Q: The target is a galectin. What are the starting sequences?

Target: MCSLHHALSGMEEKDHKEKDGEYTGEIKGGLRPSMKLVVMGIINQKPKSIEVTVSRKPQEEETEADVGLHLKVTFTDKAIQRNARLDGKWGQGENTLSFFPFTAGEPFKMEIVCEHQQFRILVDGQPLCGFTHRLLPLASLTALRVIGDLQLTKVA

Binder: PLRVEAVPNPDGSLTVVVRDADGEALVRDEHLDELHEFIFLRAVRRLSPRLLPAARRAIAEARRRRQ

Structure prediction before any mutation:
């Protein structure tokens, strides 16, 4: 009970000033199986890309943290690439996709469900793809970042 | 045939699901609030436009059961 409430509240925005489709927030206590990250927004009329990143929080003076999940949506290719960065090195990207769920100018709801063995990604309630965990422990994943060609309406 | 289910949650949101004949959930939202109902209906329309009237009825009925 308490850890679930803390996990959900860990998405509190500390710098809540919205700027052209950018969000950075903390996942307090890090990710655990059964947690879900929710990203809702309205896609711009002529979008190029949207990126969602779940990562470690960098130490002071470090430039880039390792990444447990990087989702990159490219609208011209109708592609969604998934990858991770371990010890500063990007791994093999995963691009398989049964459908492209994003439409320019339209709202969406993305859910990133943390399961024991994988992230499971749904858009508008429809299962889209999975991504087997590469960066462990999951509790080290304490940062969520969303950037791109959208207007964010909710991140939790 | 595809079936739409809508059930009220204690907090006033709805749990909505579209299932196929085998019971597999093709679309699911366990916390659908009123402001974002259109996202679910759009997913239903993309899956099967004929299902849209049943989806609207299921949502309306679930709202009445909230009292």
């Amino acid at each position: 009970m308490c850890s679930l409430h803390h996990a959900l509240s860990g998405m509190e925005e500390k710098d809540h000033k919205e700027k052209d489709g950018e969000y950075t927030g903390e996942i307090k206590g890090g990710l655990r199986p059964s947690m879900k990250l929710v990203v809702m927004g309205i896609i711009n009329q002529k979008p190029k890309s949207i990126e969602v990143t779940v990562s470690r929080k960098p130490q002071e003076e470090e430039t880039e943290a390792d990444v447990g999940l990087h989702l990159k949506v490219t609208f011209t290719d109708k592609a969604i690439q998934r990858n991770a960065r371990l010890d500063g090195k990007w791994g093999q990207g995963e691009n398989t996709l049964s459908f492209f769920p994003f439409t320019a100018g339209e709202p969406f709801k993305m859910e990133i469900v943390c399961e024991h063995q994988q992230f499971r990604i749904l858009v508008d309630g429809q299962p889209l793809c999975g991504f087997t965990h590469r960066l462990l422990p999951l509790a080290s994943l304490t940062a969520l970042r969303v950037i791109g060609d959208l207007q964010l309406t909710k991140v939790a | 045939p595809l079936r739409v289910e809508a059930v009220p949650n204690p907090d006033g949101s709805l749990t909505v699901v579209v299932r196929d004949a085998d019971g597999e959930a093709l679309v699911r939202d366990e916390h659908l609030d009123e402001l974002h109902e259109f996202i679910f209906l759009r997913a239903v329309r993309r899956l099967s436009p004929r299902l849209l009237p049943a989806a609207r009825r299921a949502i309306a009925e679930a709202r009445r059961r909230r009292q």

A: The binder is a 67-residue miniprotein. Its structures are computed, and every outcome is a prediction from a modeled interface, not a measurement.

Its third strand lies against a target loop: V27 rests on target G125, R28 makes a backbone hydrogen bond with that glycine, and D29 forms a salt bridge with target K109, near the like-charged E111. On the binder's helix, H36 meets target M40, F38 covers P107, and I39 sits against F108 and D124. Binder R42 and R46 both pair with target E106 and D124, and R42 also hydrogen-bonds to the backbone of P107.

Q: With that design as the reference, round 1 tries R28->H/H36->S. The old residues touch target G125 and M40, respectively. What happens?

A: The pair ranks far better and becomes the reference. H28 keeps the backbone bond and adds contact with target L122, while S36 only grazes M40 and K109. Binder R46 loses its bridge to D124. The new contact or reduced crowding at position 36 may help, but the two cannot be separated.

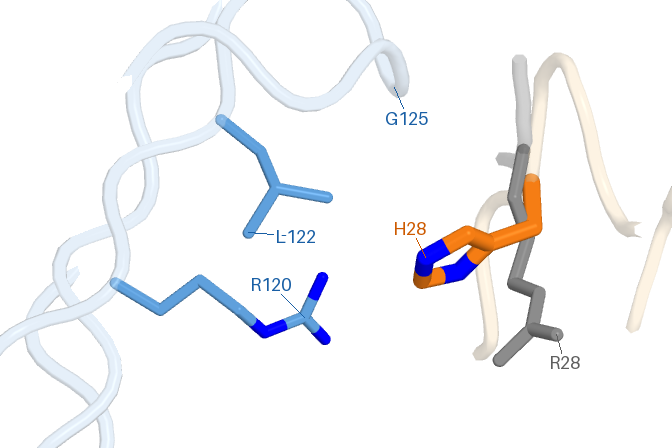
R28->H beside target R120, L122 and G125, with the old side chain gray, the new one orange and target residues blue. These views use one predicted model apiece and draw its polar contacts as dashes; some don't hold up in repeat predictions, and the text doesn't count them.

Q: Round 2 is V27->I/H31->D. The valine lies against target G125 and Q126, and the loop histidine just brushes K109.

A: Computed binding goes up, and both changes are kept. I27 stays on G125, and D31 forms a salt bridge with target K154. An acid plausibly suits this lysine-rich patch, though the larger isoleucine may contribute.

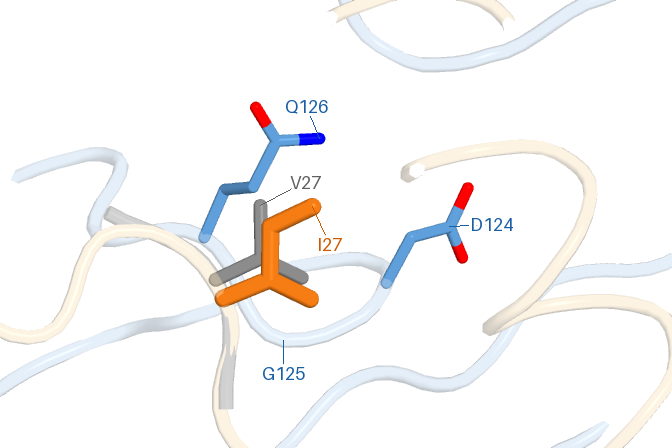
V27->I with target D124, G125 and Q126.

Q: What about I39->L/R46->Y in round 3? I39 nestles among target P107, F108, K109 and D124, and R46 pairs with E106.

A: It ranks far worse and is dropped. The binder can no longer be placed reliably. Tyrosine gives up the positive charge and leucine branches differently from isoleucine, so either could be responsible.

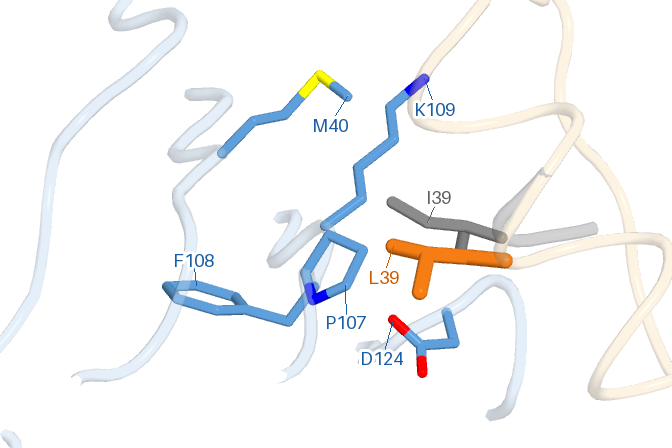
I39->L laid onto the reference pose, with target M40, P107, F108, K109 and D124.

Q: Round 4 brings E5->T/H28->E. E5, on the first strand, has no lasting target contact, while H28 holds the backbone bond to G125.

A: This is predicted to boost binding, and it becomes the reference. T5 also stays clear of the target, and E28 keeps the same bond, which needs no particular side chain. The contacts do not explain the gain.

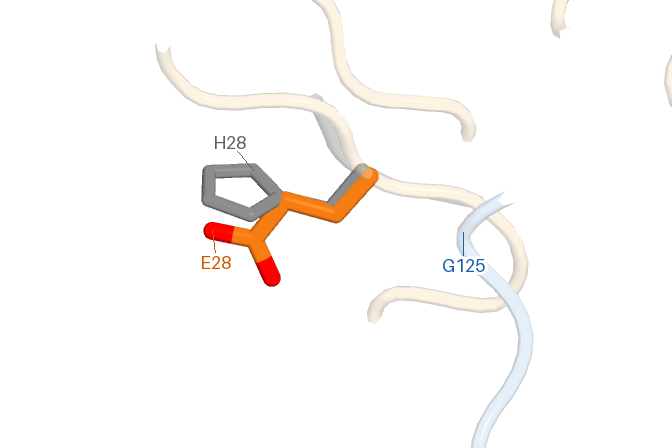
H28->E with target G125.

Q: In round 5, V16->A/E30->D alters a second-strand residue with no steady target contact and a loop residue that grazes target K36. Does it matter?

A: The ranking is about level, so the reference stays. A16 makes no contact either. D30 bridges to K36 but also approaches target E111, so attraction and repulsion may cancel.

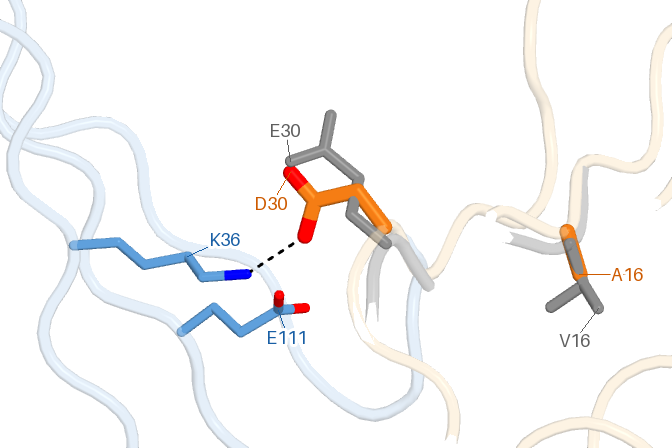
E30->D and V16->A, with target K36 and E111.

Q: Round 6 is E30->Y/R42->L. E30 lightly touches target K36, while R42 engages E106, D124 and the P107 backbone.

A: Computed binding goes down sharply, and the pair is discarded. Y30 finds no steady partner and L42 merely skims P107. Binder R46 regains its bridge to D124, without making up the loss. Removing the polar network of R42 is the likelier cause, although it is not tested alone.

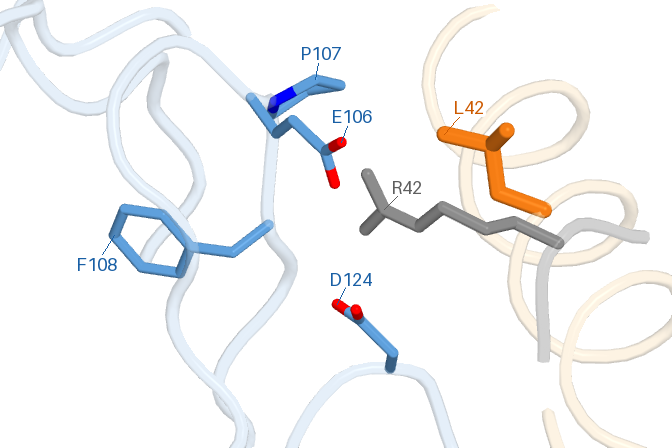
R42->L with target E106, P107, F108 and D124.

Q: And L26->P/D31->F in round 7? L26, on the third strand, brushes target G125, Q126 and P127. In the current reference, D31 pairs with K109, near E111.

A: The variant ranks far worse, has no dependable placement and is set aside. Proline lacks a backbone NH and may distort the strand, while phenylalanine cannot replace the aspartate's charge.

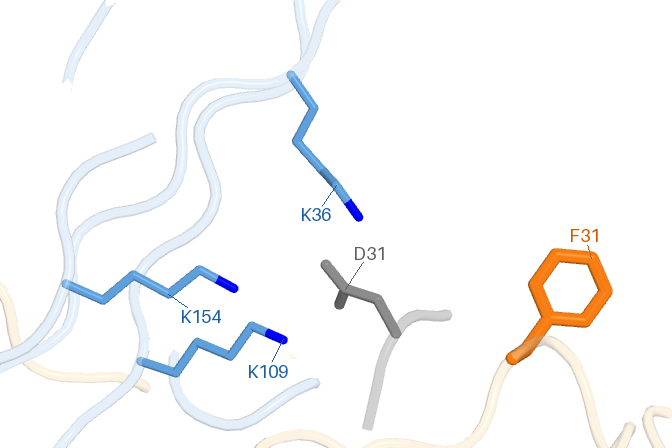
D31->F laid onto the reference pose, with target K36, K109 and K154.

Q: Round 8 combines R3->T/E30->D. R3, on the first strand, has no regular target contact, and E30 again starts out grazing K36.

A: Predicted binding is essentially unchanged, and neither change is kept. T3 stays off the target, and D30 again bridges to K36 near E111. The repeat suggests that a salt bridge beside a like charge can bring little net gain.

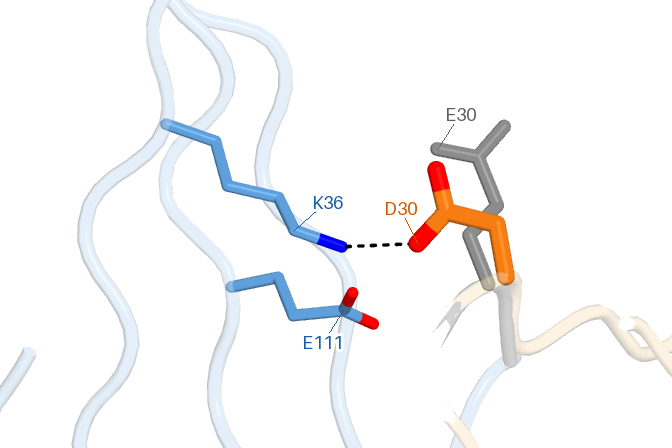
E30->D with target K36 and E111.

Q: Round 9 tries I27->L/L35->M. I27 rests on target G125 and Q126, and L35, on the helix, just reaches M40.

A: This is expected to hurt, so the reference holds. L27 keeps Q126 but leaves G125, while M35 settles against target L4 and M40. The added helix contact does not secure a gain. Perhaps a beta-branched residue, like valine or isoleucine, suits the strand better.

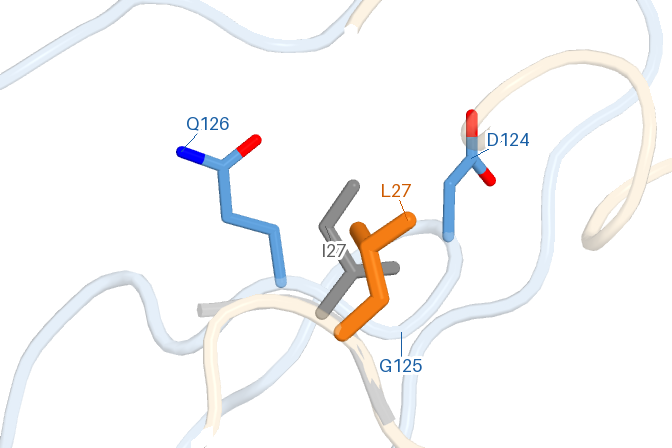
I27->L with target D124, G125 and Q126.

Q: How does round 10 fare, with L35->D/I39->W? L35 skims target M40, and I39 sits among P107, F108, K109 and D124.

A: It ranks far worse and is dropped, with the binder's position left uncertain. Tryptophan may be too bulky for that space, and aspartate puts a charge near the nonpolar methionine.

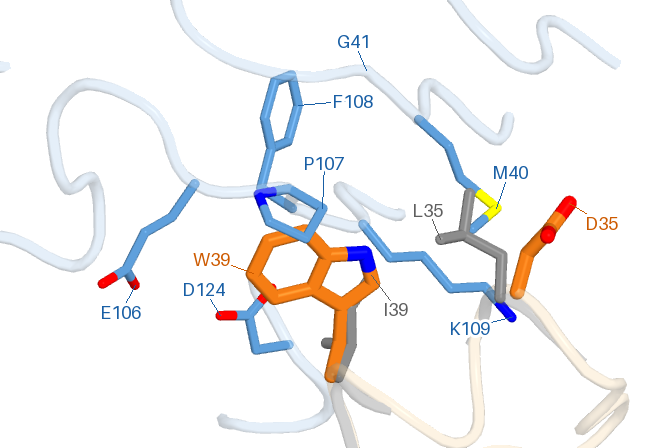
I39->W and L35->D laid onto the reference pose, with target residues including M40, P107, F108 and D124.

Q: Round 11 is D33->S/I39->V. The loop aspartate pairs with target K154, and I39 has those same neighbors.

A: The changes are predicted to diminish binding greatly and are not kept. S33 has no stable contact, while V39 retains P107, F108 and D124 but no longer reaches K109. Both the lost salt bridge and the looser fit could matter.

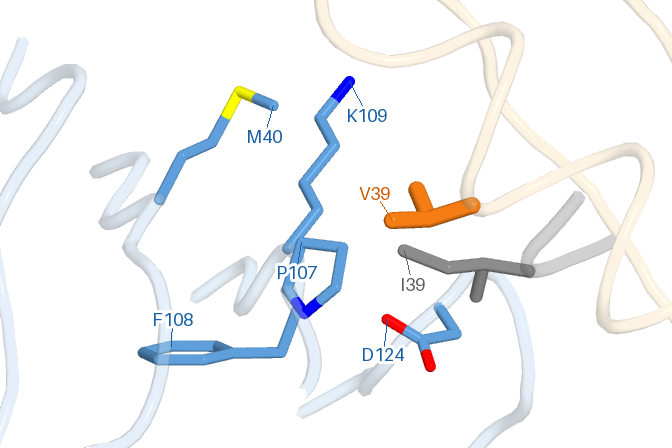
I39->V with target M40, P107, F108, K109 and D124.

Q: Round 12 changes neighbors on the third strand, I27->S/E28->I. I27 lies against target G125 and Q126, and E28 bonds to the G125 backbone.

A: The design ranks far worse, with no trustworthy binding arrangement, and the reference stands. Since arginine, histidine and glutamate all support the bond at 28, losing the nonpolar bulk at 27 is a reasonable suspect. Isoleucine at 28 is not ruled out.

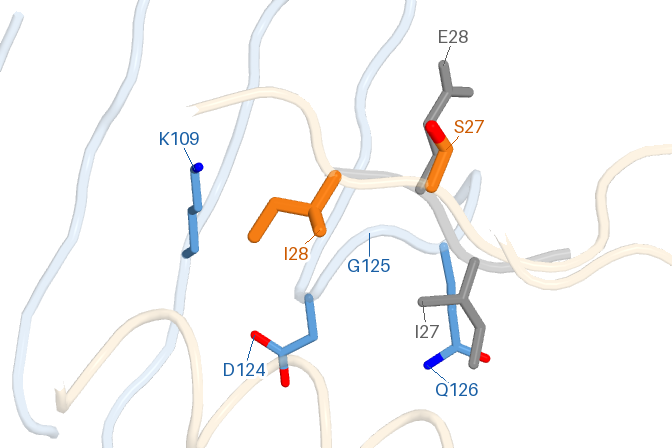
E28->I and I27->S laid onto the reference pose, with target K109, D124, G125 and Q126.

Q: What does D31->Q/L32->F do in round 13? D31 bridges to target K109, and its loop neighbor L32 has no lasting target contact.

A: Computed binding goes down steeply, so both are rejected. Q31 only grazes K109, and F32 stays away from the target. The missing negative charge probably matters, though phenylalanine could also disturb the loop.

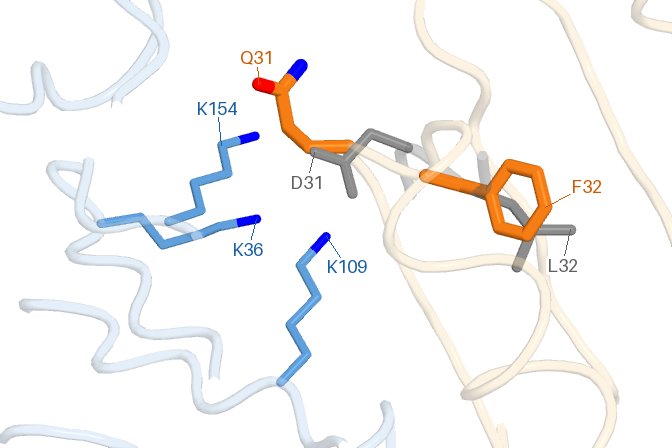
D31->Q and L32->F, with target K36, K109 and K154.

Q: Round 14 is D29->S/D31->E. Both aspartates pair with target K109 and lie near E111.

A: This is expected to hurt badly and is not carried forward. S29 hydrogen-bonds to K109, and E31 scarcely reaches it. Binder D33 also loses its bridge to K154, while L35 gains contact with P107. Glutamate keeps the charge at 31 without keeping the bridge, so side-chain length may count, though the serine could also shift the loop.

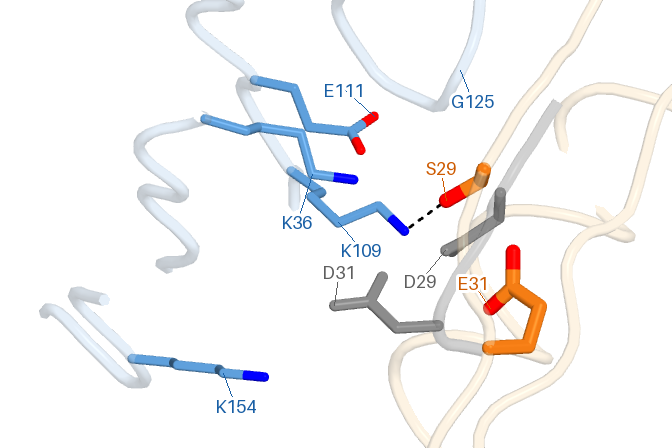
D31->E and D29->S, with target K36, K109, E111, G125 and K154.

Q: In round 15, D29->Y/A43->P replaces a partner of target K109 and a helix alanine that brushes D124 and Q126. What follows?

A: It ranks far worse and is discarded, with no clear placement on the target. Tyrosine removes a charge facing the lysine, and proline probably disrupts the helix right beside R42.

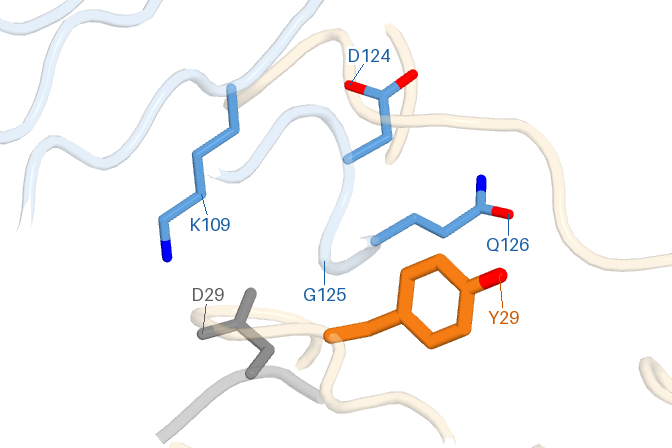
D29->Y laid onto the reference pose, with target K109, D124, G125 and Q126.

Q: Round 16 tries F38->V/R42->Y. F38 covers target P107, and R42 links to E106, D124 and the P107 backbone.

A: Predicted binding goes down heavily, and the reference is retained. The model cannot settle where the binder sits. Valine offers the proline less surface than an aromatic ring does, and tyrosine, like leucine earlier, cannot form salt bridges.

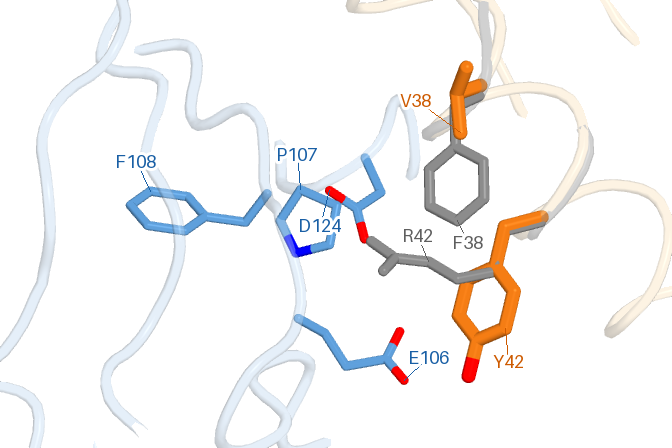
R42->Y and F38->V laid onto the reference pose, with target E106, P107, F108 and D124.

Q: Which design is best overall?

A: The one from round 4, carrying E5->T/V27->I/R28->E/H31->D/H36->S. It ranks far better than the start, and its interface is predicted with confidence.

Final binder: PLRVTAVPNPDGSLTVVVRDADGEALIEDEDLDELSEFIFLRAVRRLSPRLLPAARRAIAEARRRRQ

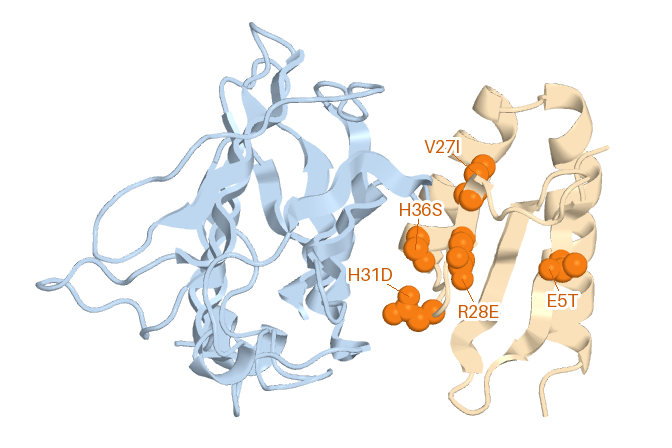
The final complex, with the target pale blue, the binder pale orange and side chains that differ from the start as orange spheres.

Q: What does this target want from a binder?

A: The changes all come in pairs, so preferences at single positions are inferences. The predictions favor an intact third strand, with a beta-branched nonpolar residue at 27 against target G125 and Q126, and the backbone of 28 bonded to G125. They favor short acids next, with binder D29 and D31 facing target K109 and D33 facing K154.

On the helix, they favor aromatic F38 over target P107, isoleucine at 39 against P107, F108, K109 and D124, and arginines at 42 and 46 facing the acidic patch of E106 and D124. A small residue at 36 is compatible with the best design.

They disfavor removing those charges, reshaping position 39, and placing proline in the contacting strand or helix. Swapping in aspartate at 30, where it bridges to target K36 but sits close to E111, brings no predicted benefit.